Nanobody substitutions against an anti-sigma F factor antagonist

The target is the anti-sigma F factor antagonist from Bacillota.

Target sequence: MEIVMKRAGSTLLVRMAGELDHHAVSGLRDKIDSKITLDNLKNVIFNFGGVDFMDSSGLGMVLGRYKLVSAQGGKVLACSLRPRVQRVFDLSGLQAKIPVFLSEQEALKNV

Starting nanobody, numbered sequentially: QVQLQESGGGLVQPGGSLRLSCAASGTILDIILLGWYRQAPGKERELVASIFSNGGTLYAESVEGRFTISRDNVKNTLYLQMNSLKPEDTAMYYCRDFEDDSWGQGTQVTVSS

Modelled complex:
Amino acid sequence: MEIVMKRAGSTLLVRMAGELDHHAVSGLRDKIDSKITLDNLKNVIFNFGGVDFMDSSGLGMVLGRYKLVSAQGGKVLACSLRPRVQRVFDLSGLQAKIPVFLSEQEALKNV
Amino acid sequence: QVQLQESGGGLVQPGGSLRLSCAASGTILDIILLGWYRQAPGKERELVASIFSNGGTLYAESVEGRFTISRDNVKNTLYLQMNSLKPEDTAMYYCRDFEDDSWGQGTQVTVSS
């Protein structure tokens, strides 16, 4: 699992590659939360472009960030979902809370 | 935070059934994603089944058709009904709120003749 975090204004871009499972999420939660707090960021965009597999632990990490960010009036968005990840979003109905875009550029237009 | 406690494990013969319970210390009504993991000796933890607040379910291929996950939002309890048990199902079973980083002690399921 690799991550790259970038800042775009008040939005954190979280670009992920590999498998998003229980091992991957424990370190990732702390990194994201720290960056939001230290940089006073408002929004998060999860870029799933490199993610082939995500289980319920990965989804739980995303939901935790949604709750954190929403409590401060910000948005969580997702982009570039591959078919297996899209299926998990569809099953959960999470798109009602976390809008999904084809690309990171499109997600950025909606912050 | 809601605390979760697993129970219902035990020793069972191949082909048998068990029902695992996961009792919550508070309401689970607002928990979007609950489920079960298992860990066999010498193996990584693997997802067994998940249930969303909207009623959607997800099963590992190895258990589909044999296991049924359910949640009782009134009793604040998550269940895993395990039928047609095989020796390969032997593992420690953990229930989870998937937003939480912590793991409980689990409940042992042993399937042997």

All structures and binding outcomes here are computed, and none has been tested by experiment.

Step 1. Problem: In the binder's CDR1, L29 has no lasting contact and L33 rests on target S56 and L59. What do L29S and L33I do? Solution: The pair is predicted to improve binding and becomes the incumbent, the best design so far. S29 also stays clear, while I33 meets target L59 and L63. Isoleucine may fit these helical leucines better, though neither substitution is tested alone.

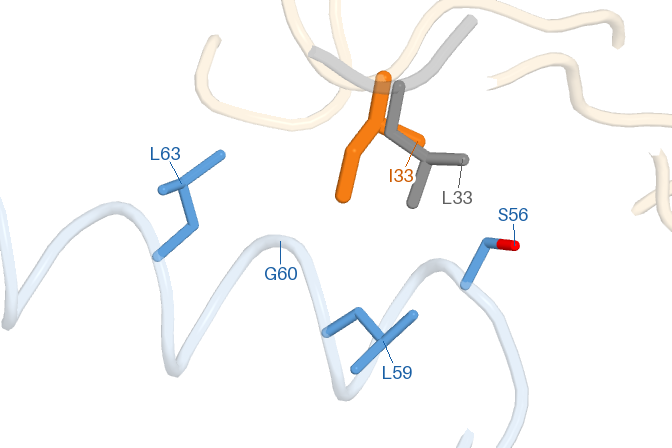
L33I near target S56, L59, G60 and L63, with the old side chain gray, the new one orange and target residues blue. These views use one predicted model apiece and draw its polar contacts as dashes; a bond that most other predictions lack is treated as absent in the text.

Step 2. Problem: In CDR2, N54 hydrogen-bonds to the backbone of target L91 and S92, and L58 lies against that L91. How do N54D and L58G fare? Solution: They come out far behind in the prediction, with no reliable binding mode. Aspartate cannot donate hydrogen bonds as asparagine does, and glycine removes a hydrophobic side chain; either could be responsible.

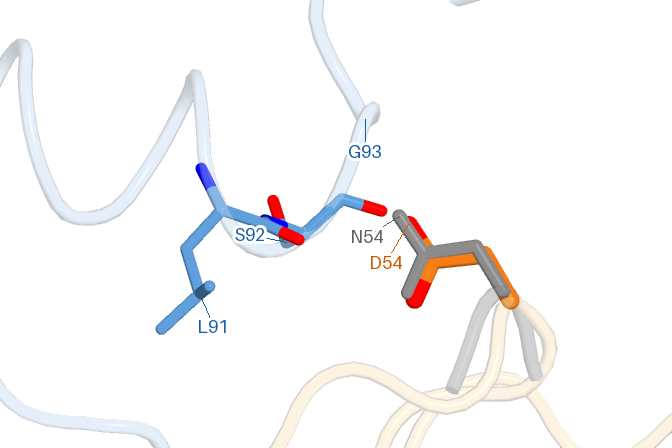
N54D, overlaid on the earlier design's pose, near target L91, S92 and G93.

Step 3. Problem: Binder S50 hydrogen-bonds to target S56. In CDR3, R96 sits near the like-charged target R29, and E99 touches target L63 and salt-bridges to K67. What follows from S50L, R96N and E99A? Solution: The predicted loss is large, and the complex cannot be modelled with confidence. Losing the serine hydroxyl and the salt bridge may outweigh any relief of repulsion.

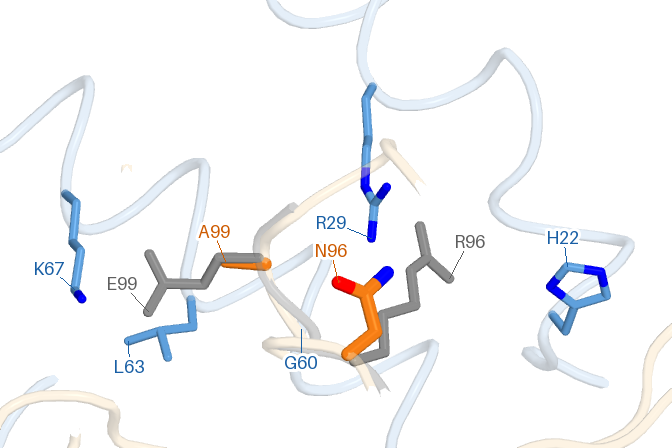
E99A and R96N, overlaid on the earlier design's pose, near target H22, R29, G60, L63 and K67.

Step 4. Problem: Binder I33 contacts target L59 and L63, and binder L58 contacts target L91. Do I33V and L58D help or hurt? Solution: They are expected to reduce affinity. V33 reaches only L59, while D58 keeps its contact and adds a salt bridge to target R87. That bridge apparently cannot offset the reduced hydrophobic packing.

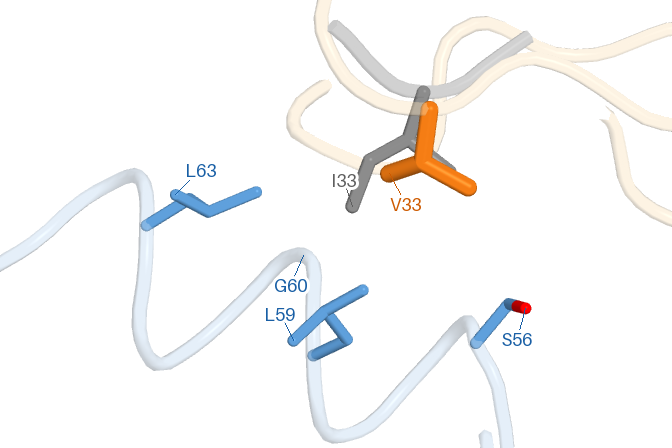
I33V near target S56, L59, G60 and L63.

Step 5. Problem: Binder S50 bonds to target S56, and binder L58 leans on target L91. What happens with S50R and L58I? Solution: The pair is predicted to be severely damaging, leaving no dependable pose. Isoleucine is a mild change, so the likelier cause is a long, charged arginine where a small serine fits.

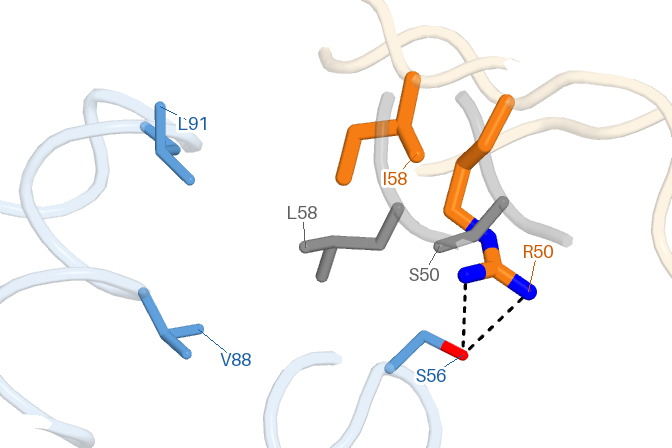
S50R and L58I near target S56, V88 and L91.

Step 6. Problem: Binder L58 touches target L91. F98 lies against target S56 and S57, with a backbone hydrogen bond to R29, and E99 engages target L63 and K67. What do L58V, F98E and E99P bring? Solution: A predicted gain makes this the new incumbent. V58 only grazes L91, E98 retains S57 and the R29 bond, and P99 touches L63 and adds its own backbone bond to R29. Binder D100 takes over the K67 salt bridge, binder R45 bonds through its backbone to target H22, and binder F52 reaches target S56. The binder's Y37–S57 bond and W103–H22 contact with the target disappear. Proline may stiffen CDR3 usefully, but the credit cannot be divided.

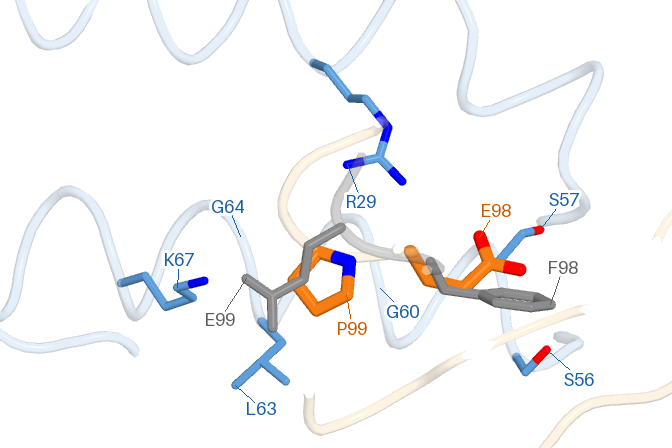
E99P and F98E near target R29, S56, S57, G60, L63, G64 and K67.

Step 7. Problem: Binder I33 rests on target L59 and L63, while P99 touches that L63 and bonds to target R29. How do I33L and P99D compare? Solution: They are predicted to impair binding greatly, and no trustworthy pose emerges. The starting design accommodates leucine at 33, so suspicion falls more on aspartate, which frees the loop and puts a short, charged group beside L63.

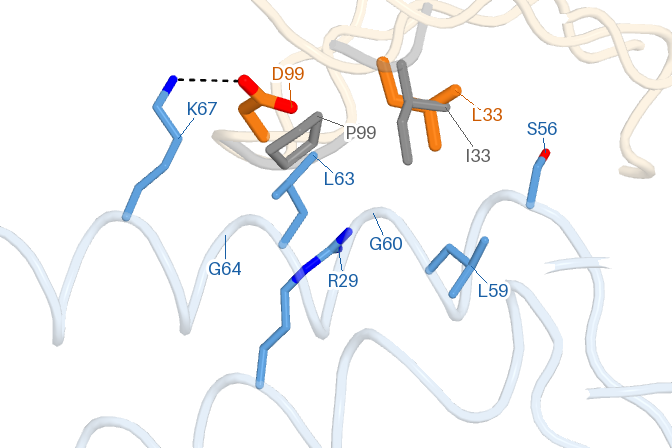
P99D and I33L near target R29, S56, L59, G60, L63, G64 and K67.

Step 8. Problem: Binder I32 contacts target L63 and K97, R96 is near target R29, and D101 salt-bridges to that arginine. What results from I32T, R96Y and D101E? Solution: The variant comes out behind in the prediction. T32 merely brushes L63, although binder I31 moves against target L63, L94 and K97. Y96 hydrogen-bonds to R29, and E101 bridges both R29 and target R65. However, binder P99 loses its R29 bond and binder D100 its bridge to target K67, perhaps cancelling these additions.

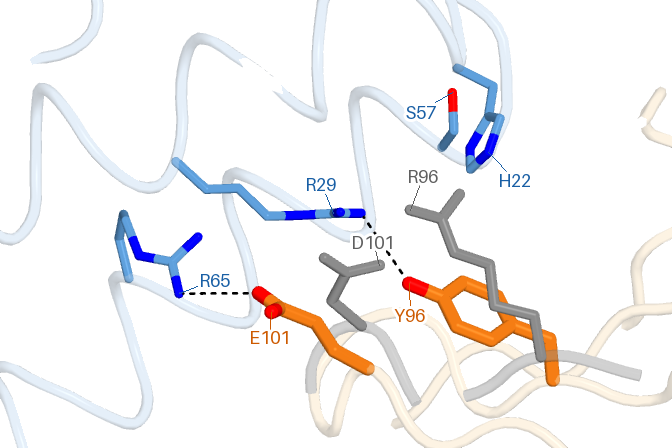
D101E and R96Y near target H22, R29, S57 and R65.

Step 9. Problem: Binder I32 again starts against target L63 and K97, with R96 close to target R29. What do I32W and R96K do? Solution: They are expected to enhance affinity and are carried forward as the incumbent. W32 hardly touches L63, K96 still faces a like charge, and binder P99 loses its bond to R29. The contacts do not explain the improvement.

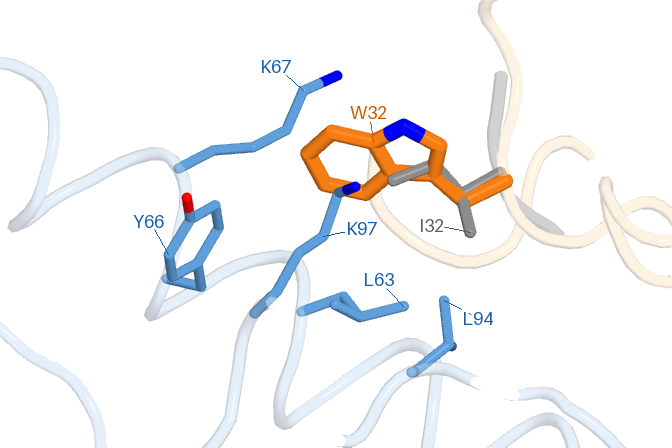
I32W near target L63, Y66, K67, L94 and K97.

Step 10. Problem: Binder W32 skims target L63, and D101 lies against target R29 in a salt bridge. Do W32Q and D101Y help or hurt? Solution: The result is a predicted loss. Q32 contacts target L63 and K97, Y101 rests on R29 and hydrogen-bonds to target D33, and binder P99 regains its R29 bond. The missing charge pair may matter more than these extra contacts.

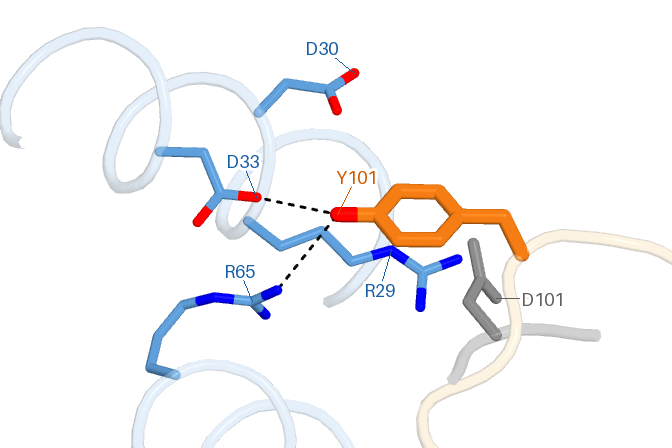
D101Y near target R29, D30, D33 and R65.

Step 11. Problem: Binder N54 bonds to the backbone of target L91 and S92, and D101 pairs with target R29. How do N54T and D101W fare? Solution: A sharp reduction in affinity is expected. T54 keeps only the L91 bond, and W101 scarcely reaches R29. Binder W32 gains contacts with target G93 and L94 and a bond to the S92 backbone, but two weakened polar anchors probably dominate.

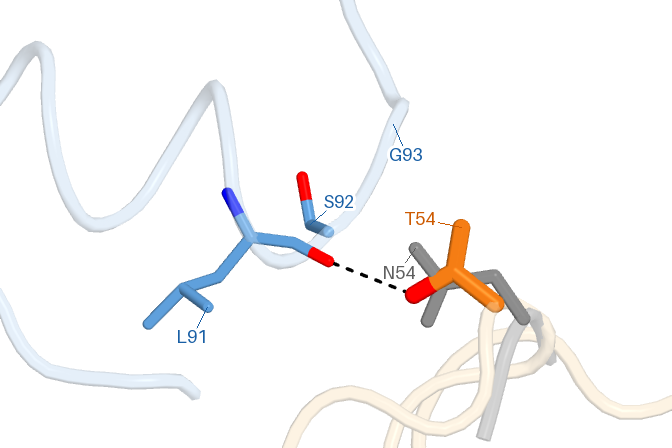
N54T near target L91, S92 and G93.

Step 12. Problem: Binder W32 lightly touches target L63, and P99 now sits against target L63 and K67. What follows from W32T and P99H? Solution: The pair falls far behind in the prediction. T32 is similarly peripheral, H99 keeps both contacts and adds a backbone bond to target R29, and binder E44 loses its packing against target H23. These small shifts hardly explain the drop; proline's rigidity may be missed.

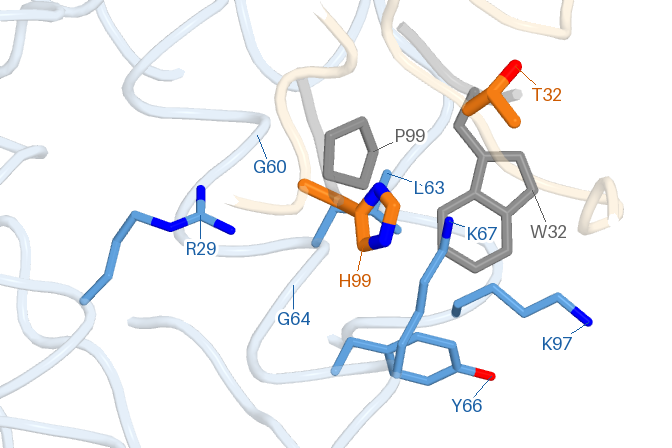
P99H and W32T near target R29, G60, L63, G64, Y66, K67 and K97.

Step 13. Problem: Binder G56 in CDR2 just grazes target L91, and K96 sits near target R29. What do G56D and K96N bring? Solution: They are predicted to be strongly damaging. D56 presses against L91, N96 has no lasting contact, and binder P99 gains target G60. A charge beside leucine, or the loss of glycine's backbone freedom, may outweigh removing the like-charge pair.

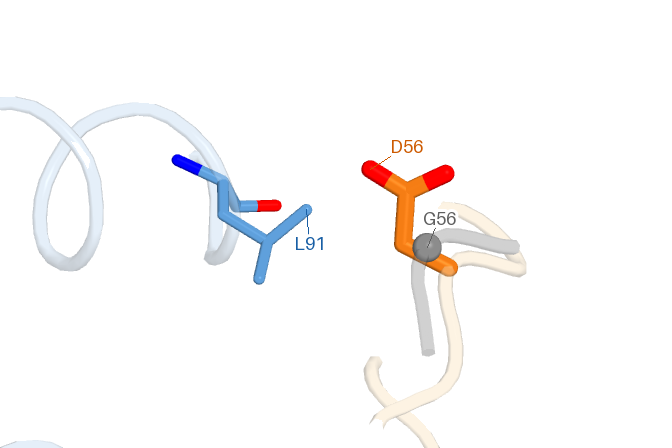
G56D near target L91.

Step 14. Problem: Binder S50 bonds to target S56, and N54 to the backbone of target L91 and S92. What happens with S50D and N54R? Solution: The predicted loss is large. D50 keeps the bond and nestles against S56, and binder Y37 regains its bond to target S57, but R54 only rests on target G93. The lost backbone bonds are a likely cause, possibly compounded by enclosing a charge at 50.

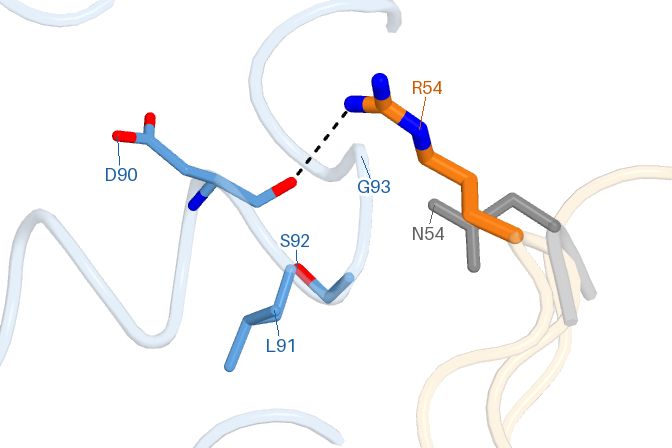
N54R near target D90, L91, S92 and G93.

Step 15. Problem: Binder S50 bonds to target S56, and D101 salt-bridges to target R29. How do S50Q and D101Y compare? Solution: They are predicted to impair binding severely, with no credible pose. D101Y accompanies a smaller loss in step 10, which suggests that glutamine is too large for position 50.

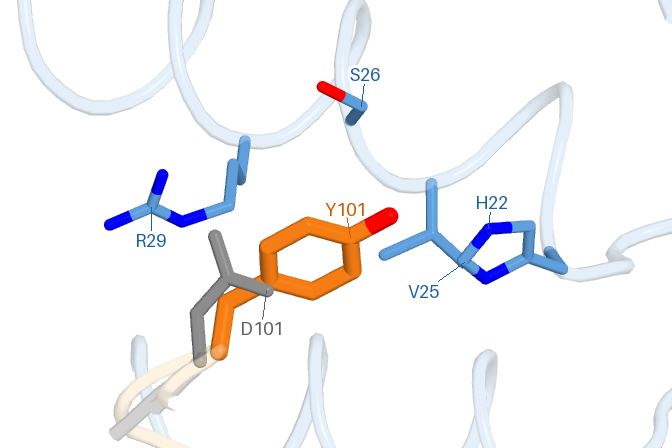
D101Y near target H22, V25, S26 and R29.

Step 16. Problem: Binder S29 makes no lasting contact, I33 meets target L59 and L63, and G56 brushes target L91. What results from S29A, I33L and G56A? Solution: Affinity is expected to fall. A29 stays clear, L33 touches target S56, L59 and L63, A56 meets L91, and binder L47 gains target S56. Binder F52 loses both S56 and L91, so its reshaped neighbors may be displacing it.

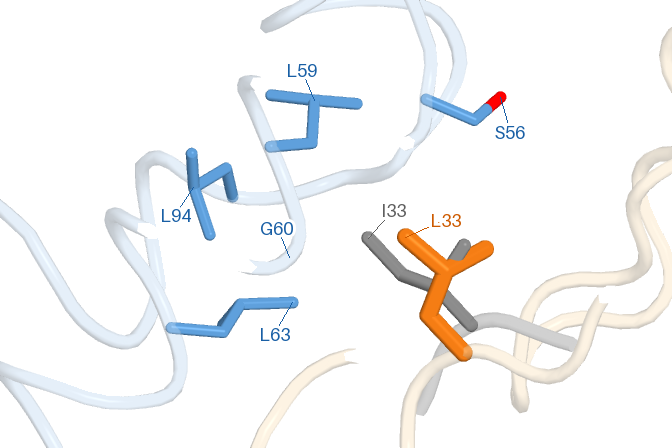
I33L near target S56, L59, G60, L63 and L94.

Step 17. Problem: Binder F52 spans target S56, L59, L91 and S92, and E98 touches target S57. What do F52L and E98T do? Solution: They come out far behind in the prediction, without a reliable pose. Leucine probably cannot cover the surface that the aromatic ring does, though E98T may contribute.

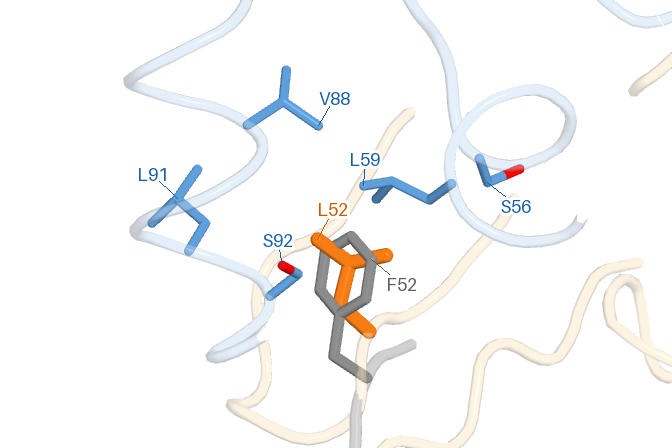
F52L near target S56, L59, V88, L91 and S92.

The best design is the incumbent from step 9, carrying L29S, I32W, L33I, L58V, R96K, F98E and E99P. It is predicted to bind far better than the start, with a confidently modelled interface.

Final sequence: QVQLQESGGGLVQPGGSLRLSCAASGTISDIWILGWYRQAPGKERELVASIFSNGGTVYAESVEGRFTISRDNVKNTLYLQMNSLKPEDTAMYYCKDEPDDSWGQGTQVTVSS

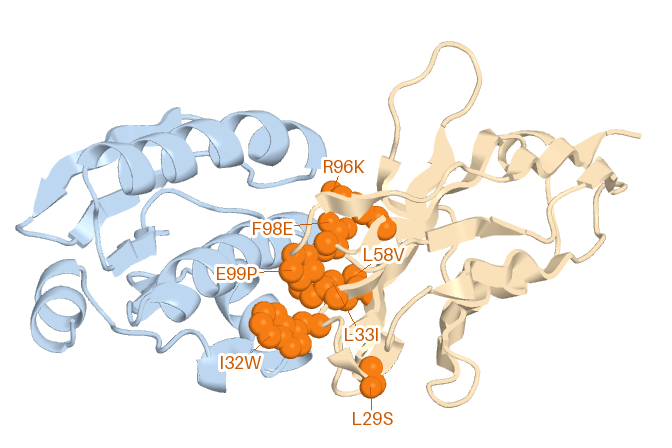
The final complex, with the target pale blue, the binder pale orange and side chains that differ from the start as orange spheres.

The predictions favor hydrophobic cover for target L59, L63 and L91, supplied by isoleucine at binder 33, phenylalanine at 52, valine at 58 and proline at 99. Around these, they favor a small serine at 50 for target S56, asparagine at 54 for the backbone of target L91 and S92, and aspartate at 101 for target R29. Binder E98 meets target S57, while framework Y37, E44 and L47 meet target H22, H23 and D55, respectively. W32 and K96 are favored together for reasons the contacts leave unclear.

Because every step combines substitutions, these preferences are inferences. The predictions argue against enlarging binder 50, replacing N54 or P99, shrinking F52, adding a side chain at 56 and trading the D101 salt bridge for an aromatic ring. Extra contacts elsewhere repeatedly fail to make up for disturbing these positions.